The target is a WXG100 family type VII secretion target protein from Streptomycetaceae. The site is a long, mostly helical surface on which aliphatic and aromatic side chains mix with charged ones, and the binder is a 70-residue minibinder that lays two helices along it. All structures and binding effects described here are computed predictions, not measurements.

Target sequence: MTVSVTPDWLRQRGGDCDRLTERWTAQRSPGLAACDALESASQGWEFRGSLDQLADRWRALSELVERRTSEVGDKFRDTAGNWDHHEHGIRDFFHGLFN

Starting binder, the first baseline: SVIKEVQEAFKPFYKLFVQLSKKVKEAVELNPENADEIRSRHSDLRSEVEKAESLVEEAAKLDAAEEAAS

## Candidate 1: p.Phe17Gly

Binder Phe17, in helix 1, rests against target Leu54. With glycine there, predicted binding is weaker. Gly17 only grazes Leu54, and although a few contacts appear elsewhere, binder Glu48 loses its backbone hydrogen bond to target Gln27. Removing the ring probably leaves a gap, and glycine also tends to destabilize helices.

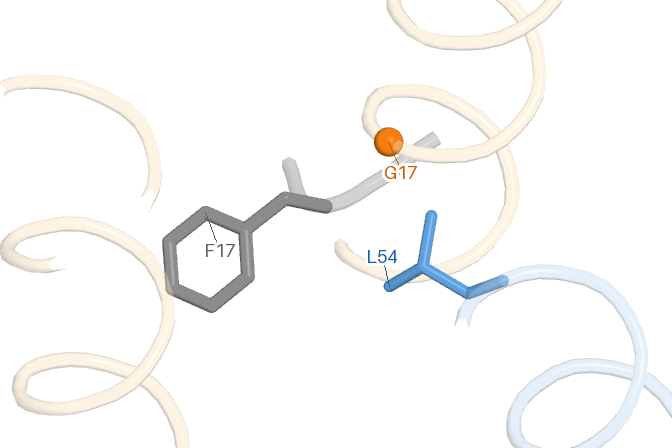
p.Phe17Gly beside target Leu54, with the old side chain gray, the new one orange and target residues blue. Each close-up shows one of several predicted models, with close polar atoms joined by dashes; the description keeps to bonds found in a majority of the models.

## Candidate 2: p.Leu16Ile

Binder Leu16, in helix 1, contacts target Gln53 and Arg57. Predicted affinity is essentially unchanged. Isoleucine keeps both partners and adds target Leu54, so either hydrophobic shape seems to fit. Leucine stays.

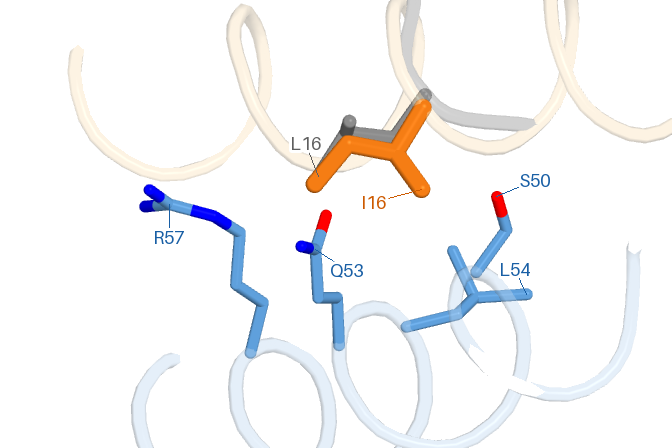
p.Leu16Ile with target Ser50, Gln53, Leu54 and Arg57.

## Candidate 3: p.Ala69Glu

Binder Ala69, near the end of helix 2, has no consistent target contact. The candidate underperforms in silico and is dropped. Glutamate reaches target Leu10 but forms no salt bridge, so it may be placing an unpaired charge against a hydrophobic surface.

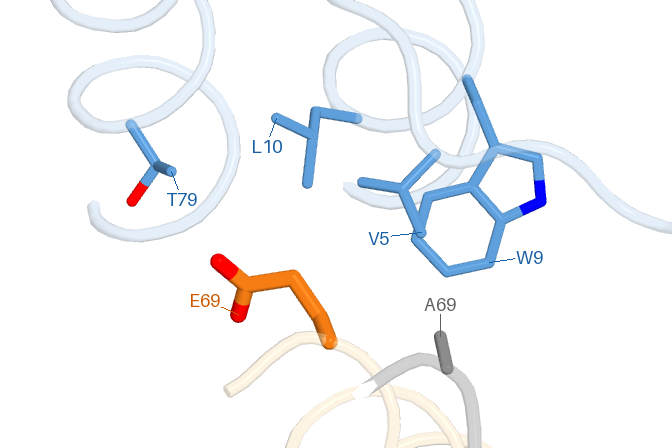
p.Ala69Glu with target Val5, Trp9, Leu10 and Thr79, the old binder overlaid on the new pose.

## Candidate 4: p.Glu5Lys

Binder Glu5, in helix 1, touches target Leu64 and forms a salt bridge with target Arg68. The charge reversal comes out level in the prediction, and the baseline stands. Lysine loses the bridge and only brushes Leu64, while binder Val6 picks up Arg68. The bridge appears dispensable, or small gains elsewhere offset its loss.

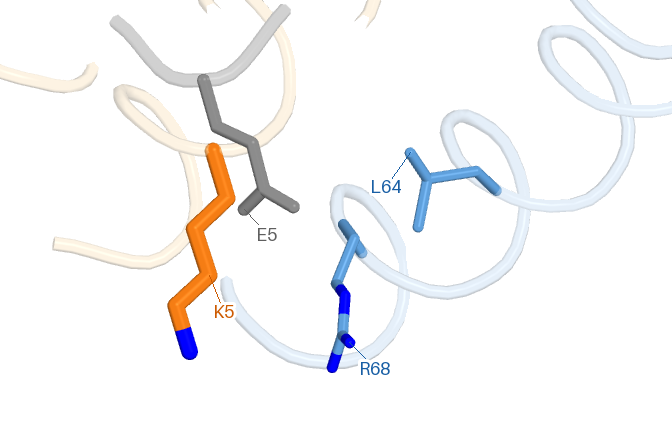
p.Glu5Lys with target Leu64 and Arg68.

## Candidate 5: p.Glu66Ala

Binder Glu66, late in helix 2, makes no lasting contact with the target. Predicted binding is much stronger with alanine, and this candidate becomes the baseline.

Ala66 sits against target Lys75 and Phe76, and binder Leu62 now reaches Phe76 too. In helix 1, binder Val6 gains target Leu64 and Arg68, while binder Val2 loses target Val72. A small, helix-favoring side chain probably lets helix 2 settle against an aromatic surface that suits a long, charged one poorly.

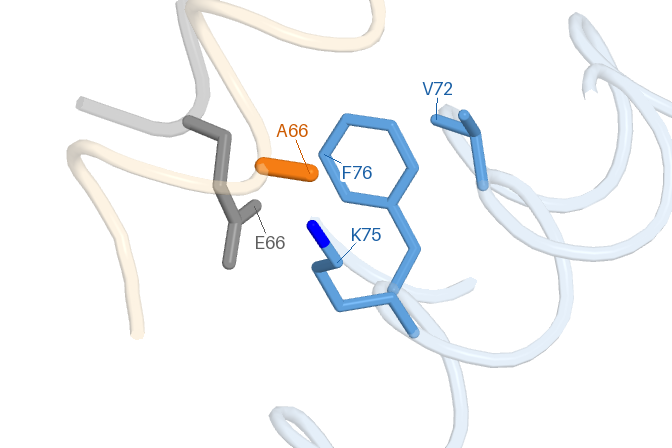
p.Glu66Ala with target Val72, Lys75 and Phe76, the old binder overlaid on the new pose.

## Candidate 6: p.Leu55Tyr

Binder Leu55, midway along helix 2, lies against target Leu20, Arg23 and Trp24. Tyrosine performs about equally in silico and is not kept. It retains all three partners and also touches target Gln27, suggesting room for a ring but little reward for it.

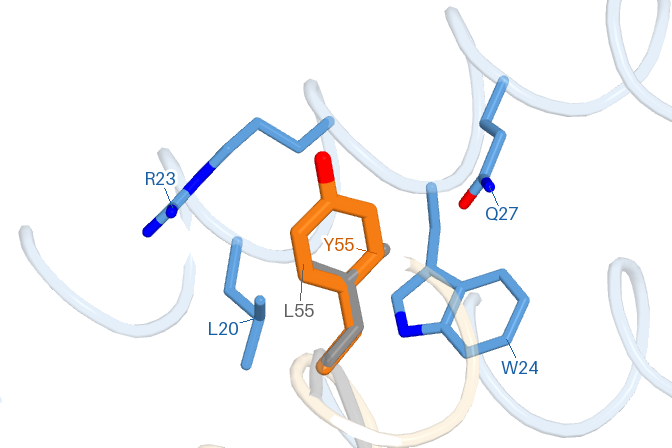
p.Leu55Tyr with target Leu20, Arg23, Trp24 and Gln27.

## Candidate 7: p.Glu58Asp

Binder Glu58, in helix 2, contacts target Leu20 and forms a salt bridge with target Arg23. Predicted affinity holds steady. The shorter aspartate preserves both interactions, presumably because the flexible arginine can meet either acid. Glutamate remains.

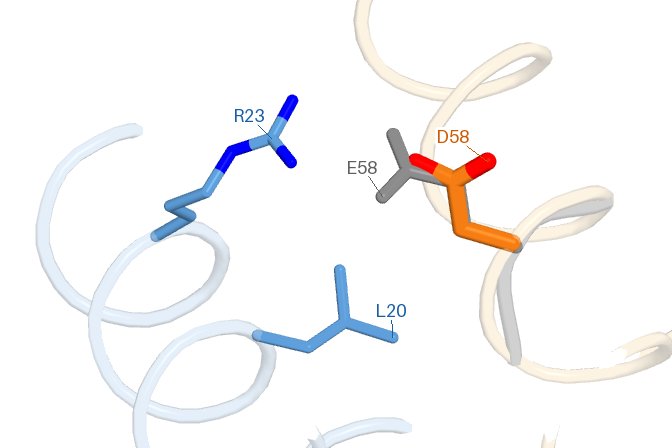
p.Glu58Asp with target Leu20 and Arg23.

## Candidate 8: p.Glu5Phe

In the baseline, binder Glu5 still touches target Leu64 and pairs with target Arg68. This candidate is expected to be a weaker binder. Phenylalanine keeps Leu64 but forfeits the salt bridge, and binder Val6 loses its own contact with Leu64. Lysine gave up the bridge without penalty, albeit on the earlier baseline, so the likelier problem is a bulky ring disturbing the neighboring fit.

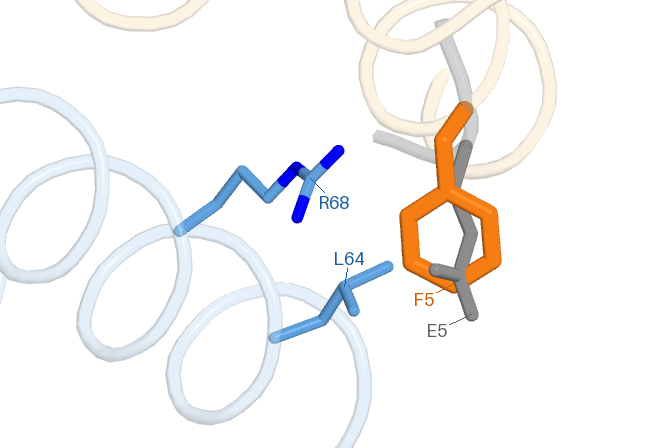
p.Glu5Phe with target Leu64 and Arg68.

## Candidate 9: p.Leu62Ile

Binder Leu62, in helix 2, contacts target Asp16, Cys17 and Phe76. The candidate comes out far behind in the prediction. Isoleucine has the same three partners, but binder Val6 loses target Leu64 and Arg68, and binder Asp63 loses target Val72. The local contacts do not explain so large a drop; branching next to the backbone may shift how the helices sit.

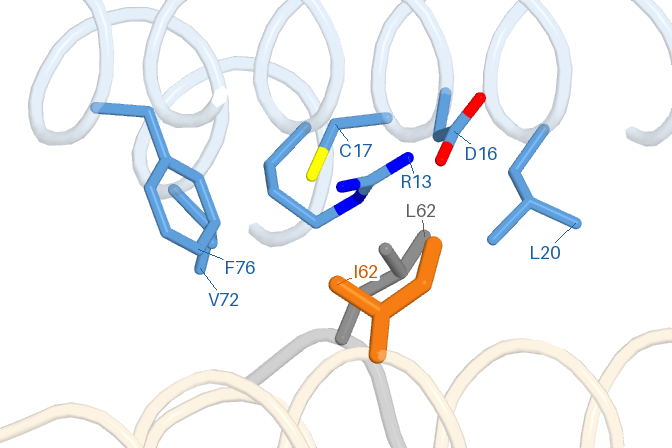
p.Leu62Ile with target Arg13, Asp16, Cys17, Leu20, Val72 and Phe76.

## Candidate 10: p.Ala52Lys

Binder Ala52, in helix 2, touches target Trp24 and Trp58. Predicted binding is about the same, so alanine stays. Lysine keeps both tryptophans, reaches target Leu61 and hydrogen-bonds to target Ser62, while binder Lys51 loses target Gln27. The cost of confining a long, charged side chain may cancel the gains.

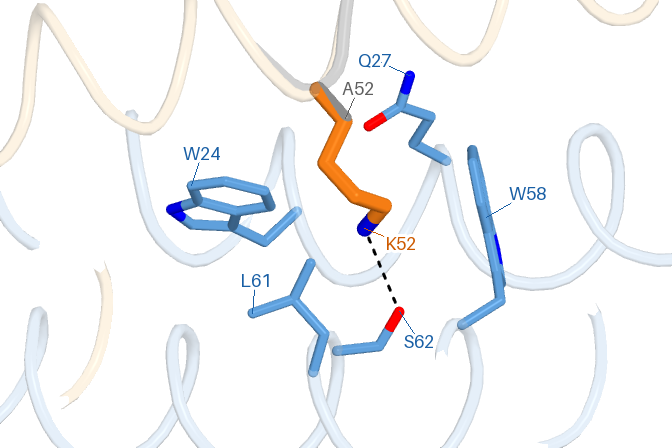
p.Ala52Lys with target Trp24, Gln27, Trp58, Leu61 and Ser62.

## Candidate 11: p.Phe17Arg

This change again replaces binder Phe17, which leans on target Leu54. Predicted affinity is far lower. Arginine finds no stable target partner, and a new contact between binder Leu20 and target Leu38 does not compensate. A charge is probably costly in this hydrophobic stretch.

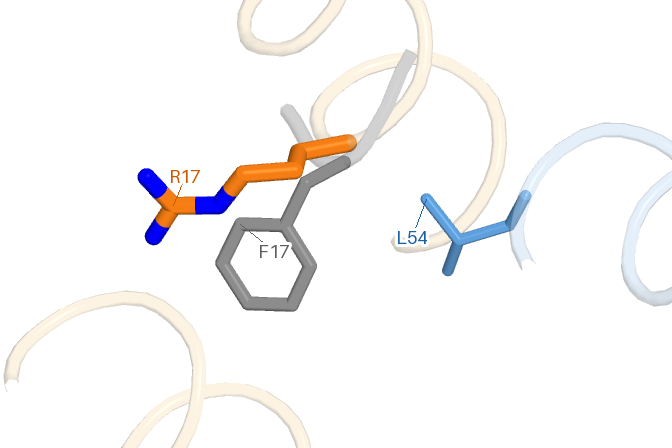
p.Phe17Arg beside target Leu54.

## Candidate 12: p.Leu55Lys

Binder Leu55 still sits against target Leu20, Arg23 and Trp24. With lysine, the candidate outperforms the baseline in silico and replaces it, carrying p.Glu66Ala along.

Lys55 keeps all three contacts and adds a hydrogen bond to target Gln27, which binder Lys51 no longer touches. Its hydrocarbon stem probably stands in for leucine while its tip supplies a bond that tyrosine did not make. This seems to outweigh the nearby positive charge of target Arg23, perhaps softened by binder Glu58.

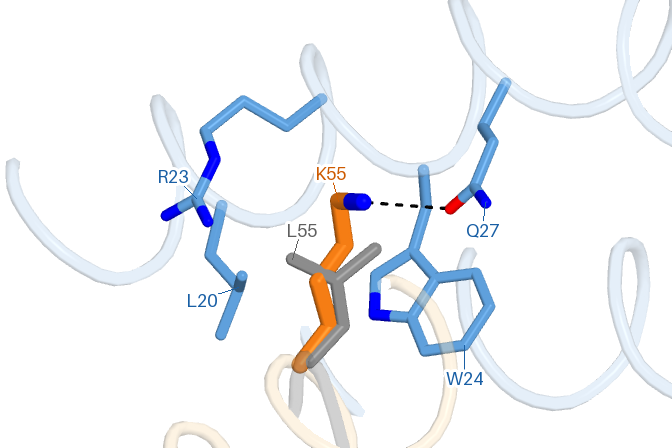
p.Leu55Lys with target Leu20, Arg23, Trp24 and Gln27.

## Candidate 13: p.His42Ile

Binder His42, in helix 2, contacts target Leu38. The prediction barely moves, and histidine is retained. Isoleucine touches the same leucine, so greater hydrophobicity alone appears to add little here.

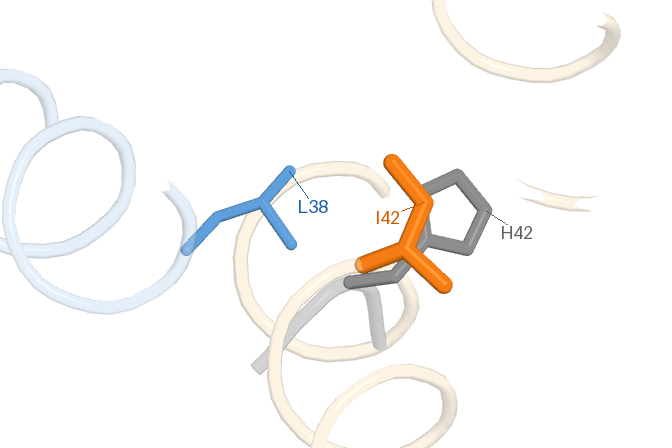
p.His42Ile beside target Leu38.

## Candidate 14: p.Val2Leu

Binder Val2, at the start of helix 1, touches target Arg68. The candidate is expected to bind about as well as the baseline, which stands. Leucine trades Arg68 for target Glu71 and Val72, apparently an even exchange.

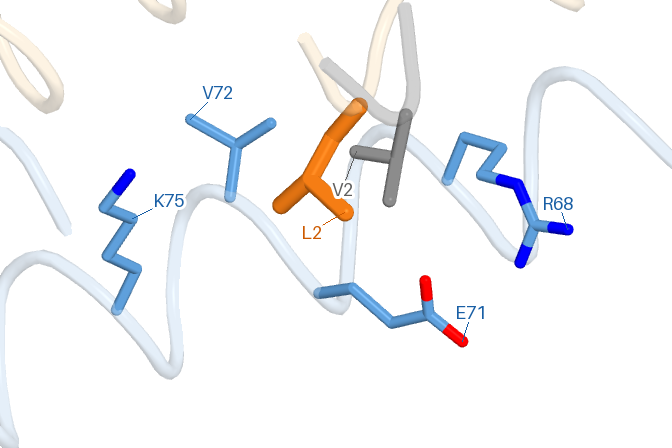
p.Val2Leu with target Arg68, Glu71, Val72 and Lys75.

## Candidate 15: p.Ile38Val

Binder Ile38, early in helix 2, meets target Ala41 and the target's loop residue Trp45. Predicted affinity is similar, and isoleucine stays. Valine keeps both contacts and adds target Ser42, so the extra carbon of isoleucine seems unnecessary.

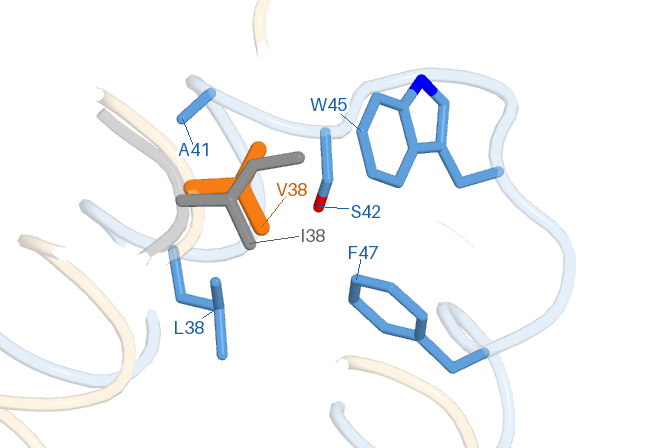
p.Ile38Val with target Leu38, Ala41, Ser42, Trp45 and Phe47.

## Candidate 16: p.Ala65Arg

Binder Ala65, in helix 2, rests on target Phe76. Arginine comes out even in the prediction and is not adopted. It maintains that contact but brings its charge near target Arg13, where repulsion may cancel any benefit from the longer side chain.

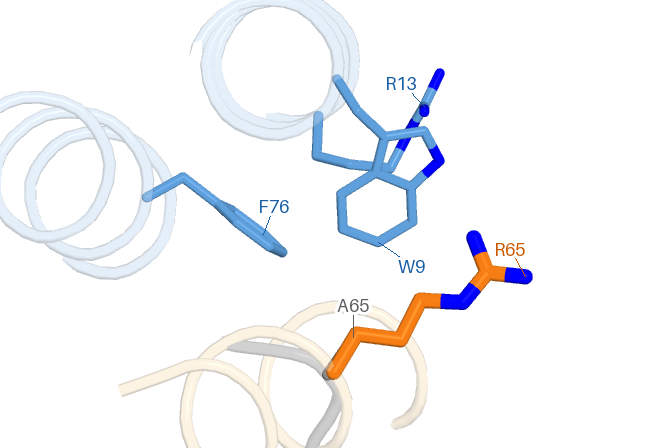
p.Ala65Arg with target Trp9, Arg13 and Phe76.

## Candidate 17: p.Phe17Tyr

Binder Phe17, in contact with target Leu54, gains a hydroxyl group. Predicted binding is essentially unchanged, and phenylalanine stays. Tyrosine only skims Leu54, as glycine did, so that contact alone cannot explain the results at this position. The ring itself seems to matter, perhaps by supporting the binder's own fold.

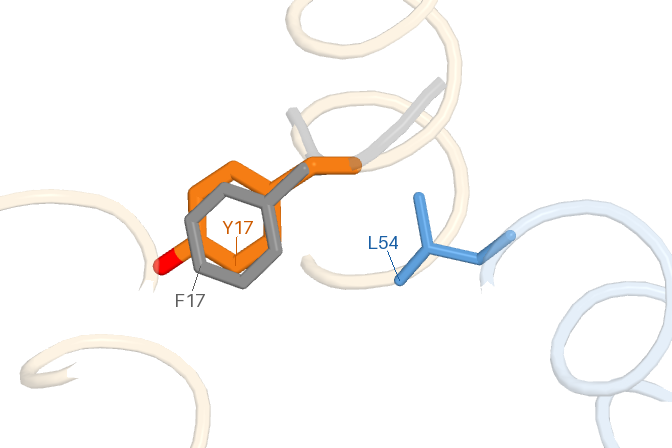
p.Phe17Tyr beside target Leu54.

## The resulting design

The best design is candidate 12, p.Leu55Lys + p.Glu66Ala relative to the start. It is expected to be a much stronger binder than the starting design, and its interface is modelled with confidence.

Final binder sequence: SVIKEVQEAFKPFYKLFVQLSKKVKEAVELNPENADEIRSRHSDLRSEVEKAESKVEEAAKLDAAAEAAS

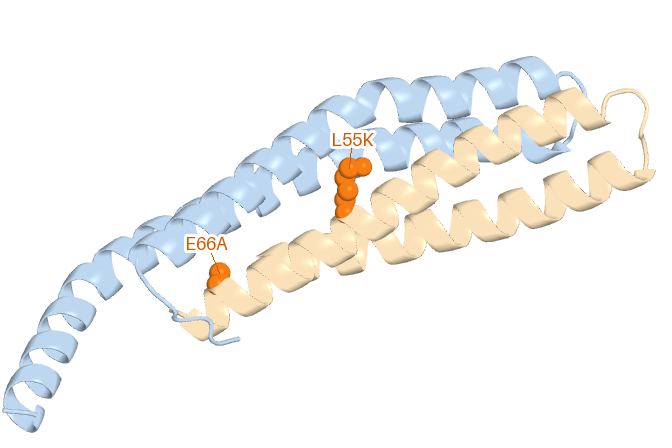
The whole final complex, with the target pale blue, the binder pale orange and the side chains that differ from the start as orange spheres.

## What the target wants

The predictions favor a long hydrophobic face with polar partners at its edge. In helix 1, binder Val6, Phe10, Phe13, Leu20, Val24 and Ala27 cover the target from Val65 through Leu61, Trp58, Leu54 and Phe47 to Trp45. In helix 2, binder Leu45 meets target Ala34 and Leu54, and binder Glu48 hydrogen-bonds to target Gln27. These positions are untested, so their importance is inferred from contacts alone.

Among the tested binder positions, the predictions favor alanine at 66 and leucine at 62, both against target Phe76, and an aromatic ring at 17. Position 55 does best with lysine, which lies along target Trp24 and hydrogen-bonds to target Gln27. Either acid at 58 pairs with target Arg23. Positions 2, 16, 38, 42, 52 and 65 each tolerate the one alternative tried, but added contacts there bring no predicted gain.

The predictions argue against glutamate at binder positions 66 and 69, glycine or especially arginine at 17, phenylalanine at 5, and isoleucine at 62, where even an isomer of leucine carries a large predicted cost.